# Fitting a Minibinder to a Lysinibacillus LXG Domain-Containing Protein

Let's begin with a tyrosine. It sits on a helix of our target, an LXG domain-containing protein from Lysinibacillus, and offers a binder both a broad ring to lean against and a hydroxyl for hydrogen bonding.

Here is the target: MYSIANFKILVDKQAEIDKIYQQCTHIIESTVTPKLQAEVDRLLKLIEDKLSKQGFTVTKTSTGLIANYQEATINVDKHSKNLEEWFYINLNSYAKDQVGIVLDMSPIMMPRISNQLDGYTDIIEQMTDTLKQAKSLQKACTNPTFIYKTQGNKVFQSAQDVVDYYFQA

And here is our starting minibinder, 72 residues long: MTEEEMREKIRRVMKEMAEKYLDDPDPGRLLAKYAANKVHEYLLAFGKAADPEEMRALVRREFLEARARLRR

Structure prediction before any mutation:
């Protein structure tokens, strides 16, 4: 049973959560997206430079690059679009892997799906936790940093580390 | 993920929640947190917030429809 005071608290928290997420949209457009694109450009440049030094002919595409050496083909191709940039890295039929450039939210994780609602007993406490998550996302978007992830949950802190991992220097 | 894929995910999860919470007398409290989490997830997936009122309405509608089918 909710008191009128508790009901006002819920309404206020929901309104604050809604406002923070709307503000995040503007921050993402003005700050996160340009910096993410810079990280993408840096990764592709480092891959191009590395493969060119190894004798590949590198061709830029609209979604990445293709590198050729005789019959060997390396394809780096973007396959997702949003706040995360993911790339397939294909070496003919030999190897296929993925690397993603993602916003670093180490202290705060993305909200989980509905199964996290098991054992839910106090709506005010749950909304307070949601508000904390929204504020943490806003902070991460305001001063964005990025990490590099593989499909196997391996994490790198720089584009150079990704290049070294896939194309061994 | 596309917006259509996310809406289908919501539909599927609401069906699962309706099965789990079939007899819950106040499902609105469960749905409010889920809708807020989906606005957060939508922001991460698409770089913009979903309309929070529309998300709450979608979540409620899908849950109630799924529960009604199970109660027949």
């Amino acid at each position: 049973m909710y008191s009128i005071a508790n009901f006002k608290i819920l309404v206020d928290k929901q309104a604050e959560i809604d406002k923070i997420y709307q503000q995040c949209t503007h921050i993402i457009e003005s700050t996160v997206t340009p910096k993410l694109q810079a990280e993408v450009d840096r990764l592709l440049k480092l891959i191009e430079d590395k493969l060119s030094k190894q004798g590949f002919t590198v061709t830029k595409t609209s979604t990445g690059l293709i590198a050729n050496y005789q019959e060997a083909t390396i394809n780096v191709d973007k396959h997702s679009k949003n706040l995360e940039e993911w790339f397939y890295i294909n070496l003919n039929s030999y190897a296929k892997d993925q690397v993603g450039i993602v916003l670093d939210m180490s202290p705060i994780m993305m909200p989980r799906i509905s199964n996290q609602l098991d054992g839910y007993t106090d709506i005010i406490e749950q909304m307070t936790d949601t508000l904390k998550q929204a504020k943490s996302l806003q902070k991460a978007c305001t001063n964005p940093t990025f990490i590099y992830k593989t499909q196997g949950n391996k994490v790198f802190q720089s584009a150079q580390d990704v290049v070294d991992y896939y194309f061994q220097a | 993920m596309t917006e259509e894929e996310m809406r289908e995910k919501i539909r599927r999860v609401m069906k699962e929640m309706a099965e789990k919470y079939l007899d819950d007398p106040d499902p609105g409290r469960l749905l409010a947190k889920y809708a807020a989490n989906k606005v957060h997830e939508y922001l991460l997936a698409f770089g913009k917030a979903a309309d929070p009122e529309e998300m709450r309405a979608l979540v409620r509608r899908e849950f109630l429809e799924a529960r009604a089918r199970l109660r027949r």

Every structure we discuss, and every gain, loss or tie, is computed rather than measured.

That tyrosine is target Tyr21. The binder meets it with Val39 and His40 from its second helix and Ala49 from the following loop, while its third helix reaches target Gln14 and Asp18. Each round makes mutations in the current lead, the best design so far, which is initially this one.

## The second helix and the salt bridge beside it

Round one is L44E+K48E, and the predicted binding outlook is negative. Binder Leu44, on the second helix, rests against target Met105 and Leu137, while Lys48 in the loop only grazes target Thr25. The variant cannot be placed reliably. A charge among hydrophobic neighbours is a plausible cause, though the mutations arrive together.

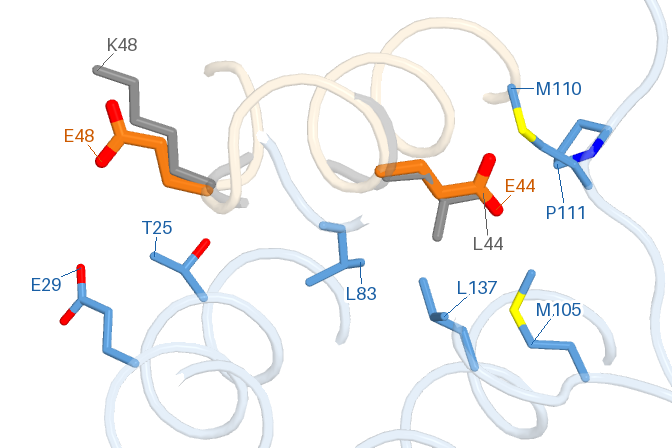
L44E+K48E is laid onto the earlier pose near target Thr25, Met105 and Leu137, with old side chains gray, new ones orange and target residues blue. In every panel, a dashed line is a polar contact in that particular model; the text counts only contacts that most of the models share.

If R56E is introduced, in round two, the computed verdict is a large impairment. Binder Arg56, on the third helix, hydrogen-bonds to target Gln14 and forms a salt bridge with Asp18. With glutamate, no dependable arrangement emerges, presumably because attraction to the aspartate becomes repulsion.

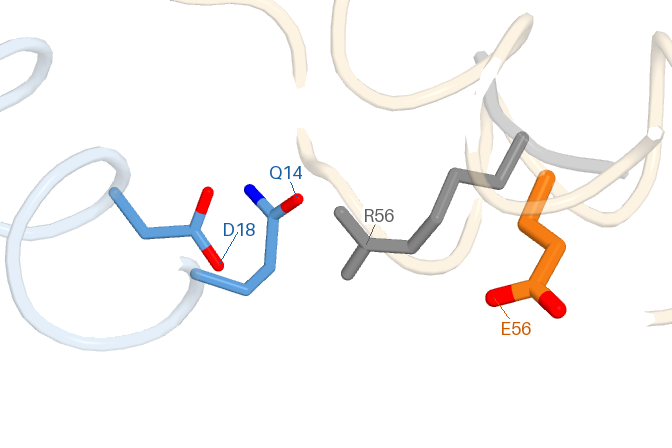
R56E is shown with target Gln14 and Asp18.

Carrying V39Y, in round three, the binder is predicted to be greatly impaired relative to the current lead. Its Val39 lies against target Tyr21, and the substitution leaves the complex uncertain. A spot that suits compact valine may have no room for an aromatic ring.

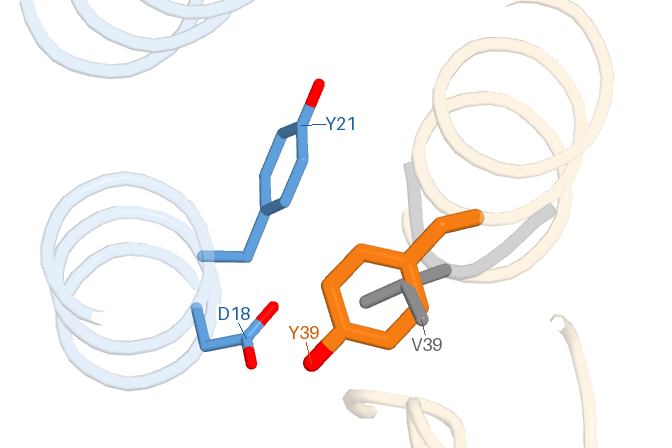
V39Y is shown with target Asp18 and Tyr21.

If K33V is made, in round four, binding is expected to be far better. Binder Lys33, on the second helix, touches target Leu117 and Gln126, and valine keeps only the glutamine. Elsewhere, binder Asn37 gains a hydrogen bond to target Thr130, and binder Arg29 reaches target Tyr2. Valine may spare the cost of partly burying a long, charged side chain. This variant becomes the current lead.

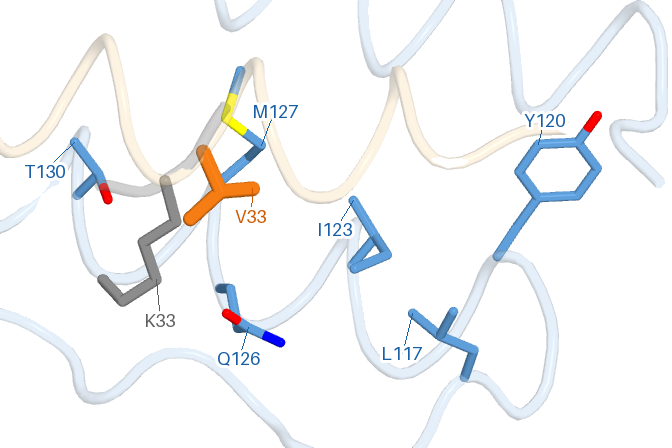
K33V is shown with target Leu117, Gln126, Met127 and Thr130.

## The flanking loops and their neighbours

Round five brings L43R+A45F, with a strongly negative predicted outlook. Binder Leu43 nestles among target Tyr21, Ile28 and Leu137, and binder Ala45 makes a backbone hydrogen bond to target Asn82. Afterwards, the model cannot settle on a placement. Charge in a hydrophobic patch could be responsible, as could bulk near the end of the helix.

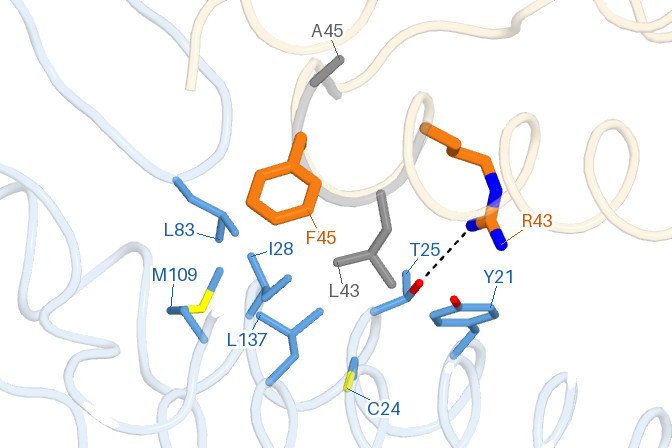
L43R+A45F is shown with target Tyr21, Ile28, Leu83 and Leu137.

With R29D+L43M, in round six, the computed verdict is severe impairment. Binder Arg29, early in the second helix, lies against target Tyr2 and Ile123, while Leu43 occupies that hydrophobic patch. We get no trustworthy complex. Short, charged aspartate may suit its neighbours poorly, but this round cannot separate it from the methionine.

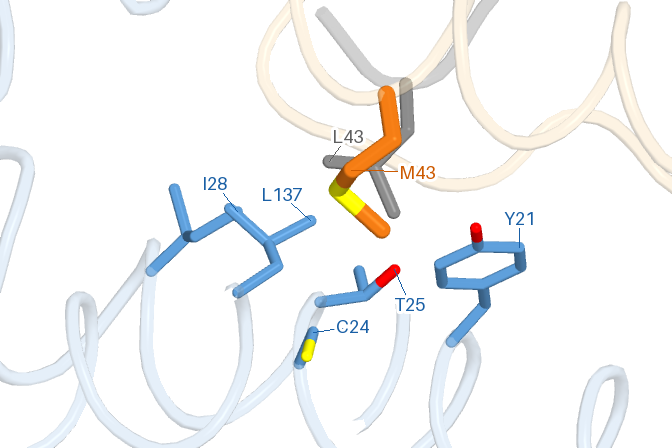
L43M is shown with target Tyr21, Cys24, Ile28 and Leu137.

Carrying L44I+A49F, round seven's design is modelled as binding much worse than the current lead. Binder Leu44 touches target Leu137, and binder Ala49 sits against target Tyr21 while its backbone hydrogen-bonds to Thr25. The variant's position is unresolved. Phenylalanine might crowd this close approach, or isoleucine's branching might fit the helix badly.

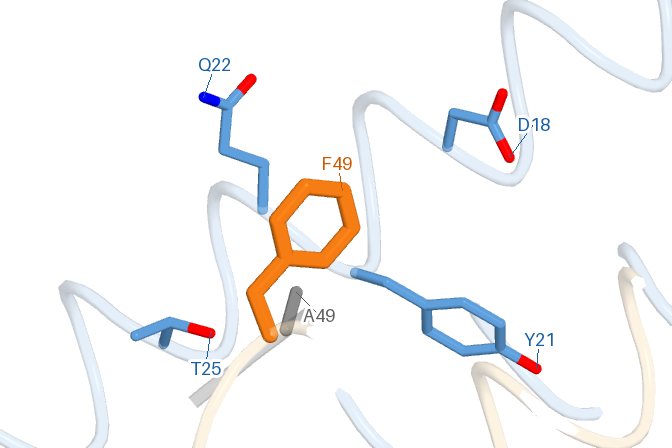
A49F is shown with target Asp18, Tyr21, Gln22 and Thr25.

If D26Y+G47M is made, in round eight, predicted binding is far poorer. Both positions lie in binder loops: Asp26 brushes target Tyr2, and Gly47 skims target Thr25, Ile28, Asn82 and Leu83. No clear binding mode survives. Such light contacts explain little, although glycine may permit a turn or a tight fit that methionine cannot.

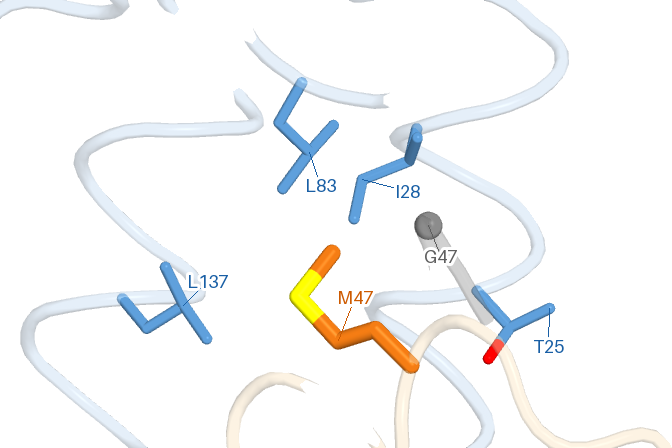
G47M is laid onto the earlier pose near target Thr25, Ile28, Leu83 and Leu137.

Round nine is R56E+R69K, and the computed outlook is strongly negative. In the current lead, Arg56 still pairs with target Asp18, whereas Arg69, further along the third helix, has no lasting target contact. The variant finds no reliable seat. Since R56E alone does similar damage in round two, charge reversal is the likely cause.

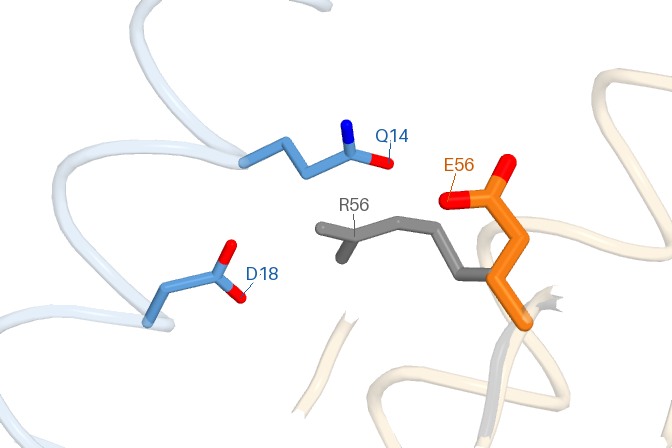
R56E is laid onto the earlier pose beside target Gln14 and Asp18.

Introduce N37V+G47Y, in round ten, and the predicted verdict is a large impairment. Binder Asn37 lies against target Met110 and Pro111 and hydrogen-bonds to Thr130, a bond valine's side chain cannot make. Tyrosine, meanwhile, puts a ring where binder Gly47 just skirts the target. Either change could explain why the modelled complex becomes uncertain.

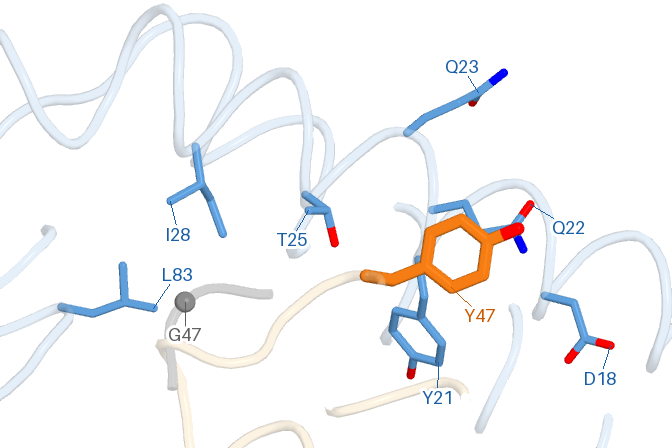
G47Y is laid onto the earlier pose near target Tyr21, Thr25, Ile28 and Leu83.

Carrying A45T+R56N, in round eleven, the binder is expected to fall far below the current lead. Asparagine cannot reproduce Arg56's salt bridge to target Asp18, and threonine, less comfortable in helices, might disturb Ala45's backbone bond to target Asn82. With no credible placement to inspect, both remain inferences.

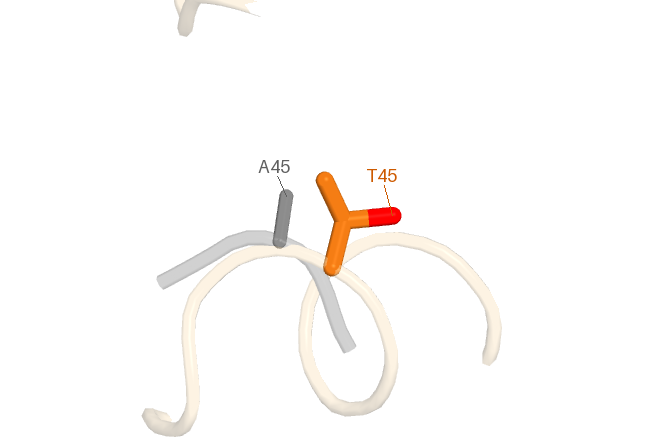
A45T is shown with no target residue close enough to be drawn.

## Around target Ile123, and back toward Tyr21

If R29E is made, in round twelve, binding is predicted to be comparable. Binder Glu29 keeps arginine's contact with target Ile123 and loses the one with Tyr2. So positive charge seems dispensable here, perhaps because the carbon stem of either side chain supplies the contact. The current lead still carries only K33V.

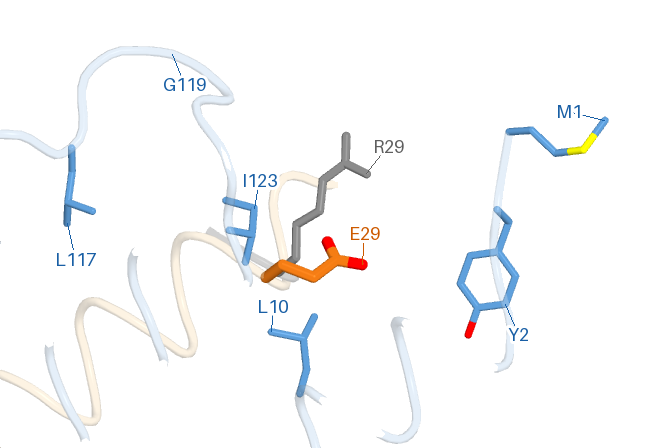
R29E is shown with target Tyr2, Leu10, Leu117 and Ile123.

Round thirteen is Y21L+L30F, and the predicted outlook is neutral. The binder's own Tyr21, on its first helix, hydrogen-bonds to the backbone of target Ser114 and Asn115; leucine makes no persistent contact. At binder position 30, phenylalanine keeps target Ile123 and trades Ile113 for Ser114 and Asn115, while binder His40 gains target Pro111. Gains may be offsetting losses, and neither mutation is kept.

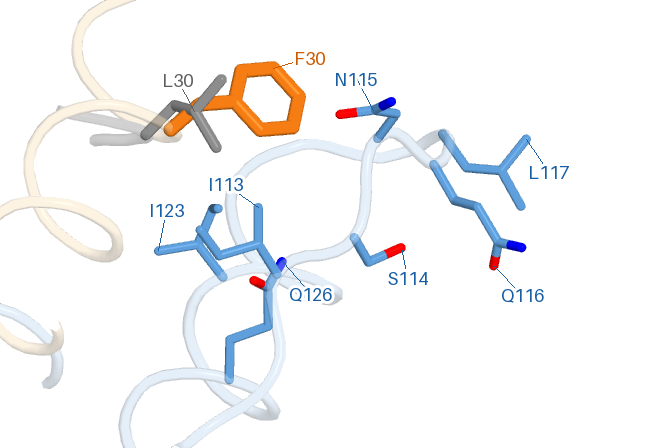
L30F is shown with target Ile113, Ser114, Asn115 and Ile123.

If R29A+H40R is introduced, in round fourteen, the computed verdict is improvement. Binder Ala29 retains target Tyr2 and Ile123. Binder Arg40 stays against target Tyr21 and Gln133, but lacks histidine's hydrogen bond to the tyrosine and its contact with Leu137. The bond from binder Asn37 to target Thr130 also disappears. These contacts don't explain the gain, and we cannot credit either mutation alone. Both join K33V in the current lead.

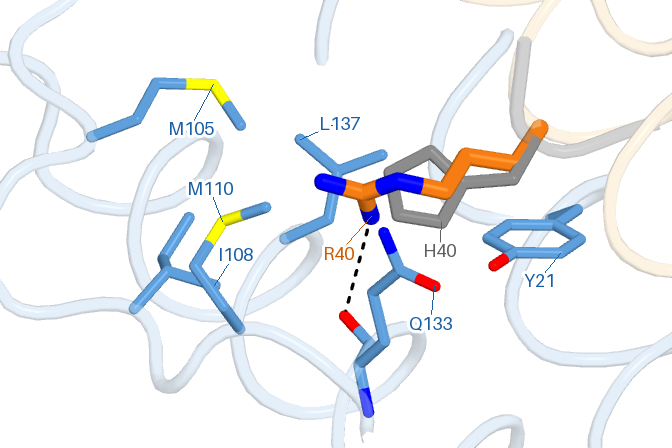
H40R is shown with target Tyr21, Met110, Gln133 and Leu137.

Carrying A29L+A49Q, in round fifteen, the binder is predicted to be badly impaired against that lead. Its Ala29 sits by target Tyr2 and Ile123, and its Ala49 by target Tyr21 and Thr25. Enlarging both leaves no convincing complex. Crowding at position 49 would agree with round seven, but neither round isolates it.

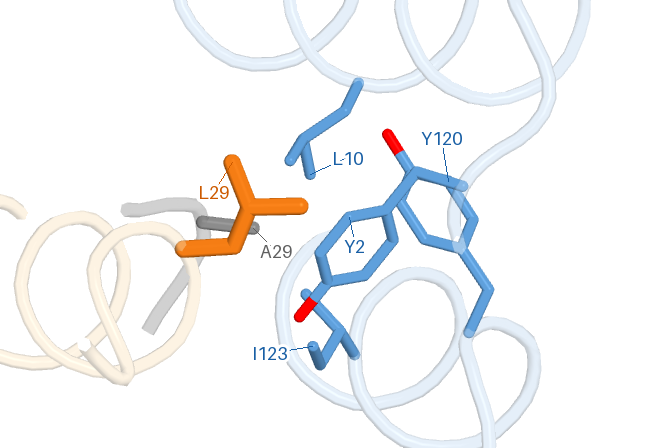
A29L is shown with target Tyr2, Leu10, Tyr120 and Ile123.

## The target loop around Met110 and Pro111

If K38F+L43M is made, in round sixteen, binding is expected to be better. Binder Lys38 has no consistent partner, whereas phenylalanine reaches target Met110, and aromatic rings generally pair well with methionine. Binder Met43 keeps leucine's contacts with target Tyr21, Cys24 and Ile28 and adds Leu137. Elsewhere, binder Lys20 and Tyr21 meet target Ile113, and binder Ala29 exchanges target Tyr2 for Tyr120.

Broader hydrophobic contact plausibly explains the gain, and both mutations enter the current lead. Remember that L43M also appears in round six. Suspicion there now leans toward R29D, although the backgrounds differ.

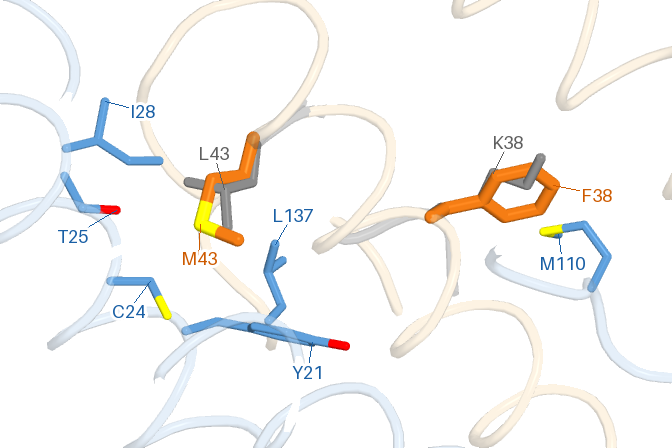
K38F+L43M is shown with target Tyr21, Cys24, Ile28, Met110 and Leu137.

Round seventeen is Y34L, and its computed outlook is strongly negative. Binder Tyr34, on the second helix, rests on target Pro111 and hydrogen-bonds to its backbone. Leucine does neither, touching target Leu117 instead. Binder Lys20 also loses target Ile113, binder Val33 loses target Pro111, and binder Arg40 loses a hydrogen bond to target Gln133. The tyrosine's ring and hydroxyl probably help hold the target loop in register.

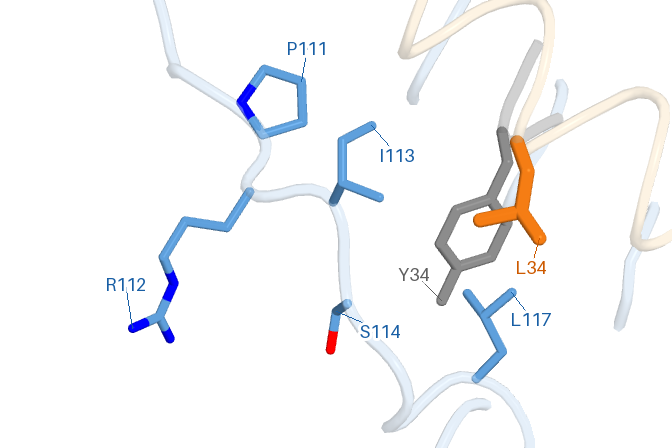
Y34L is shown with target Pro111, Arg112, Ile113 and Leu117.

With E41D+F46V, in round eighteen, the predicted verdict is a large impairment. Binder Glu41 only brushes target Met110, and aspartate has no steady partner; position 46 grazes target Asn82 before and after. Yet the binder shifts. Its Tyr34 gains target Ser114 and its Ala49 settles against target Thr25, while its Lys20 and Tyr21 leave target Ile113, and that tyrosine loses its bond to the Ser114 backbone. The local contacts hardly explain this, though both replacements favor helices less and might unsettle the second helix.

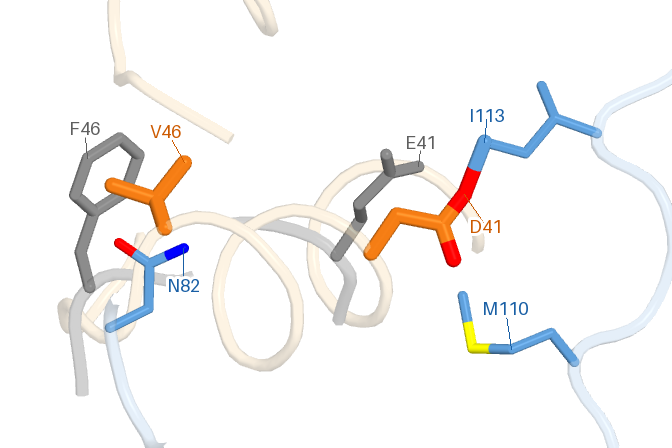
E41D+F46V is shown with target Asn82, Met110 and Ile113.

## The interface as a whole

The best design of the series is round sixteen's, carrying R29A+K33V+K38F+H40R+L43M. It is predicted to bind far better than the start, and its interface is modelled with confidence.

Here is its sequence: MTEEEMREKIRRVMKEMAEKYLDDPDPGALLAVYAANFVREYMLAFGKAADPEEMRALVRREFLEARARLRR

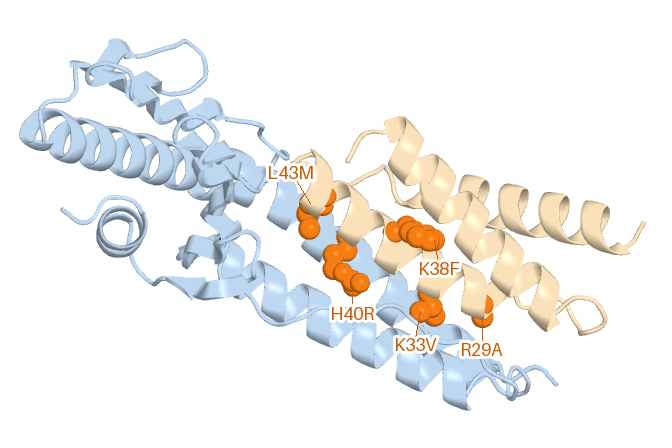
The whole final complex is shown with the target pale blue, the binder pale orange and side chains that differ from the start as orange spheres.

So what does this target want? The predictions favor a second helix with well-fitted nonpolar side chains: compact Val33 against target Pro111, Gln126 and Met127, Val39 against target Tyr21, and Met43 and Leu44 around target Leu137. Valine at 33 is the only gain isolated by a single mutation. Binder Met43 is favored together with Phe38, and Ala29 together with Arg40.

They also favor keeping specific polar links: binder Tyr34 to the backbone of target Pro111, positively charged binder Arg56 to target Asp18 and, less certainly, binder Asn37 to target Thr130.

On the binder, the predictions argue most directly against a negative charge at 56, a large ring at 39 and leucine in place of Tyr34. Paired mutations add more tentative advice: keep charge away from 43 and 44, keep 45, 47 and 49 small, and don't assume that lightly touching positions such as 41 and 46 are free to change.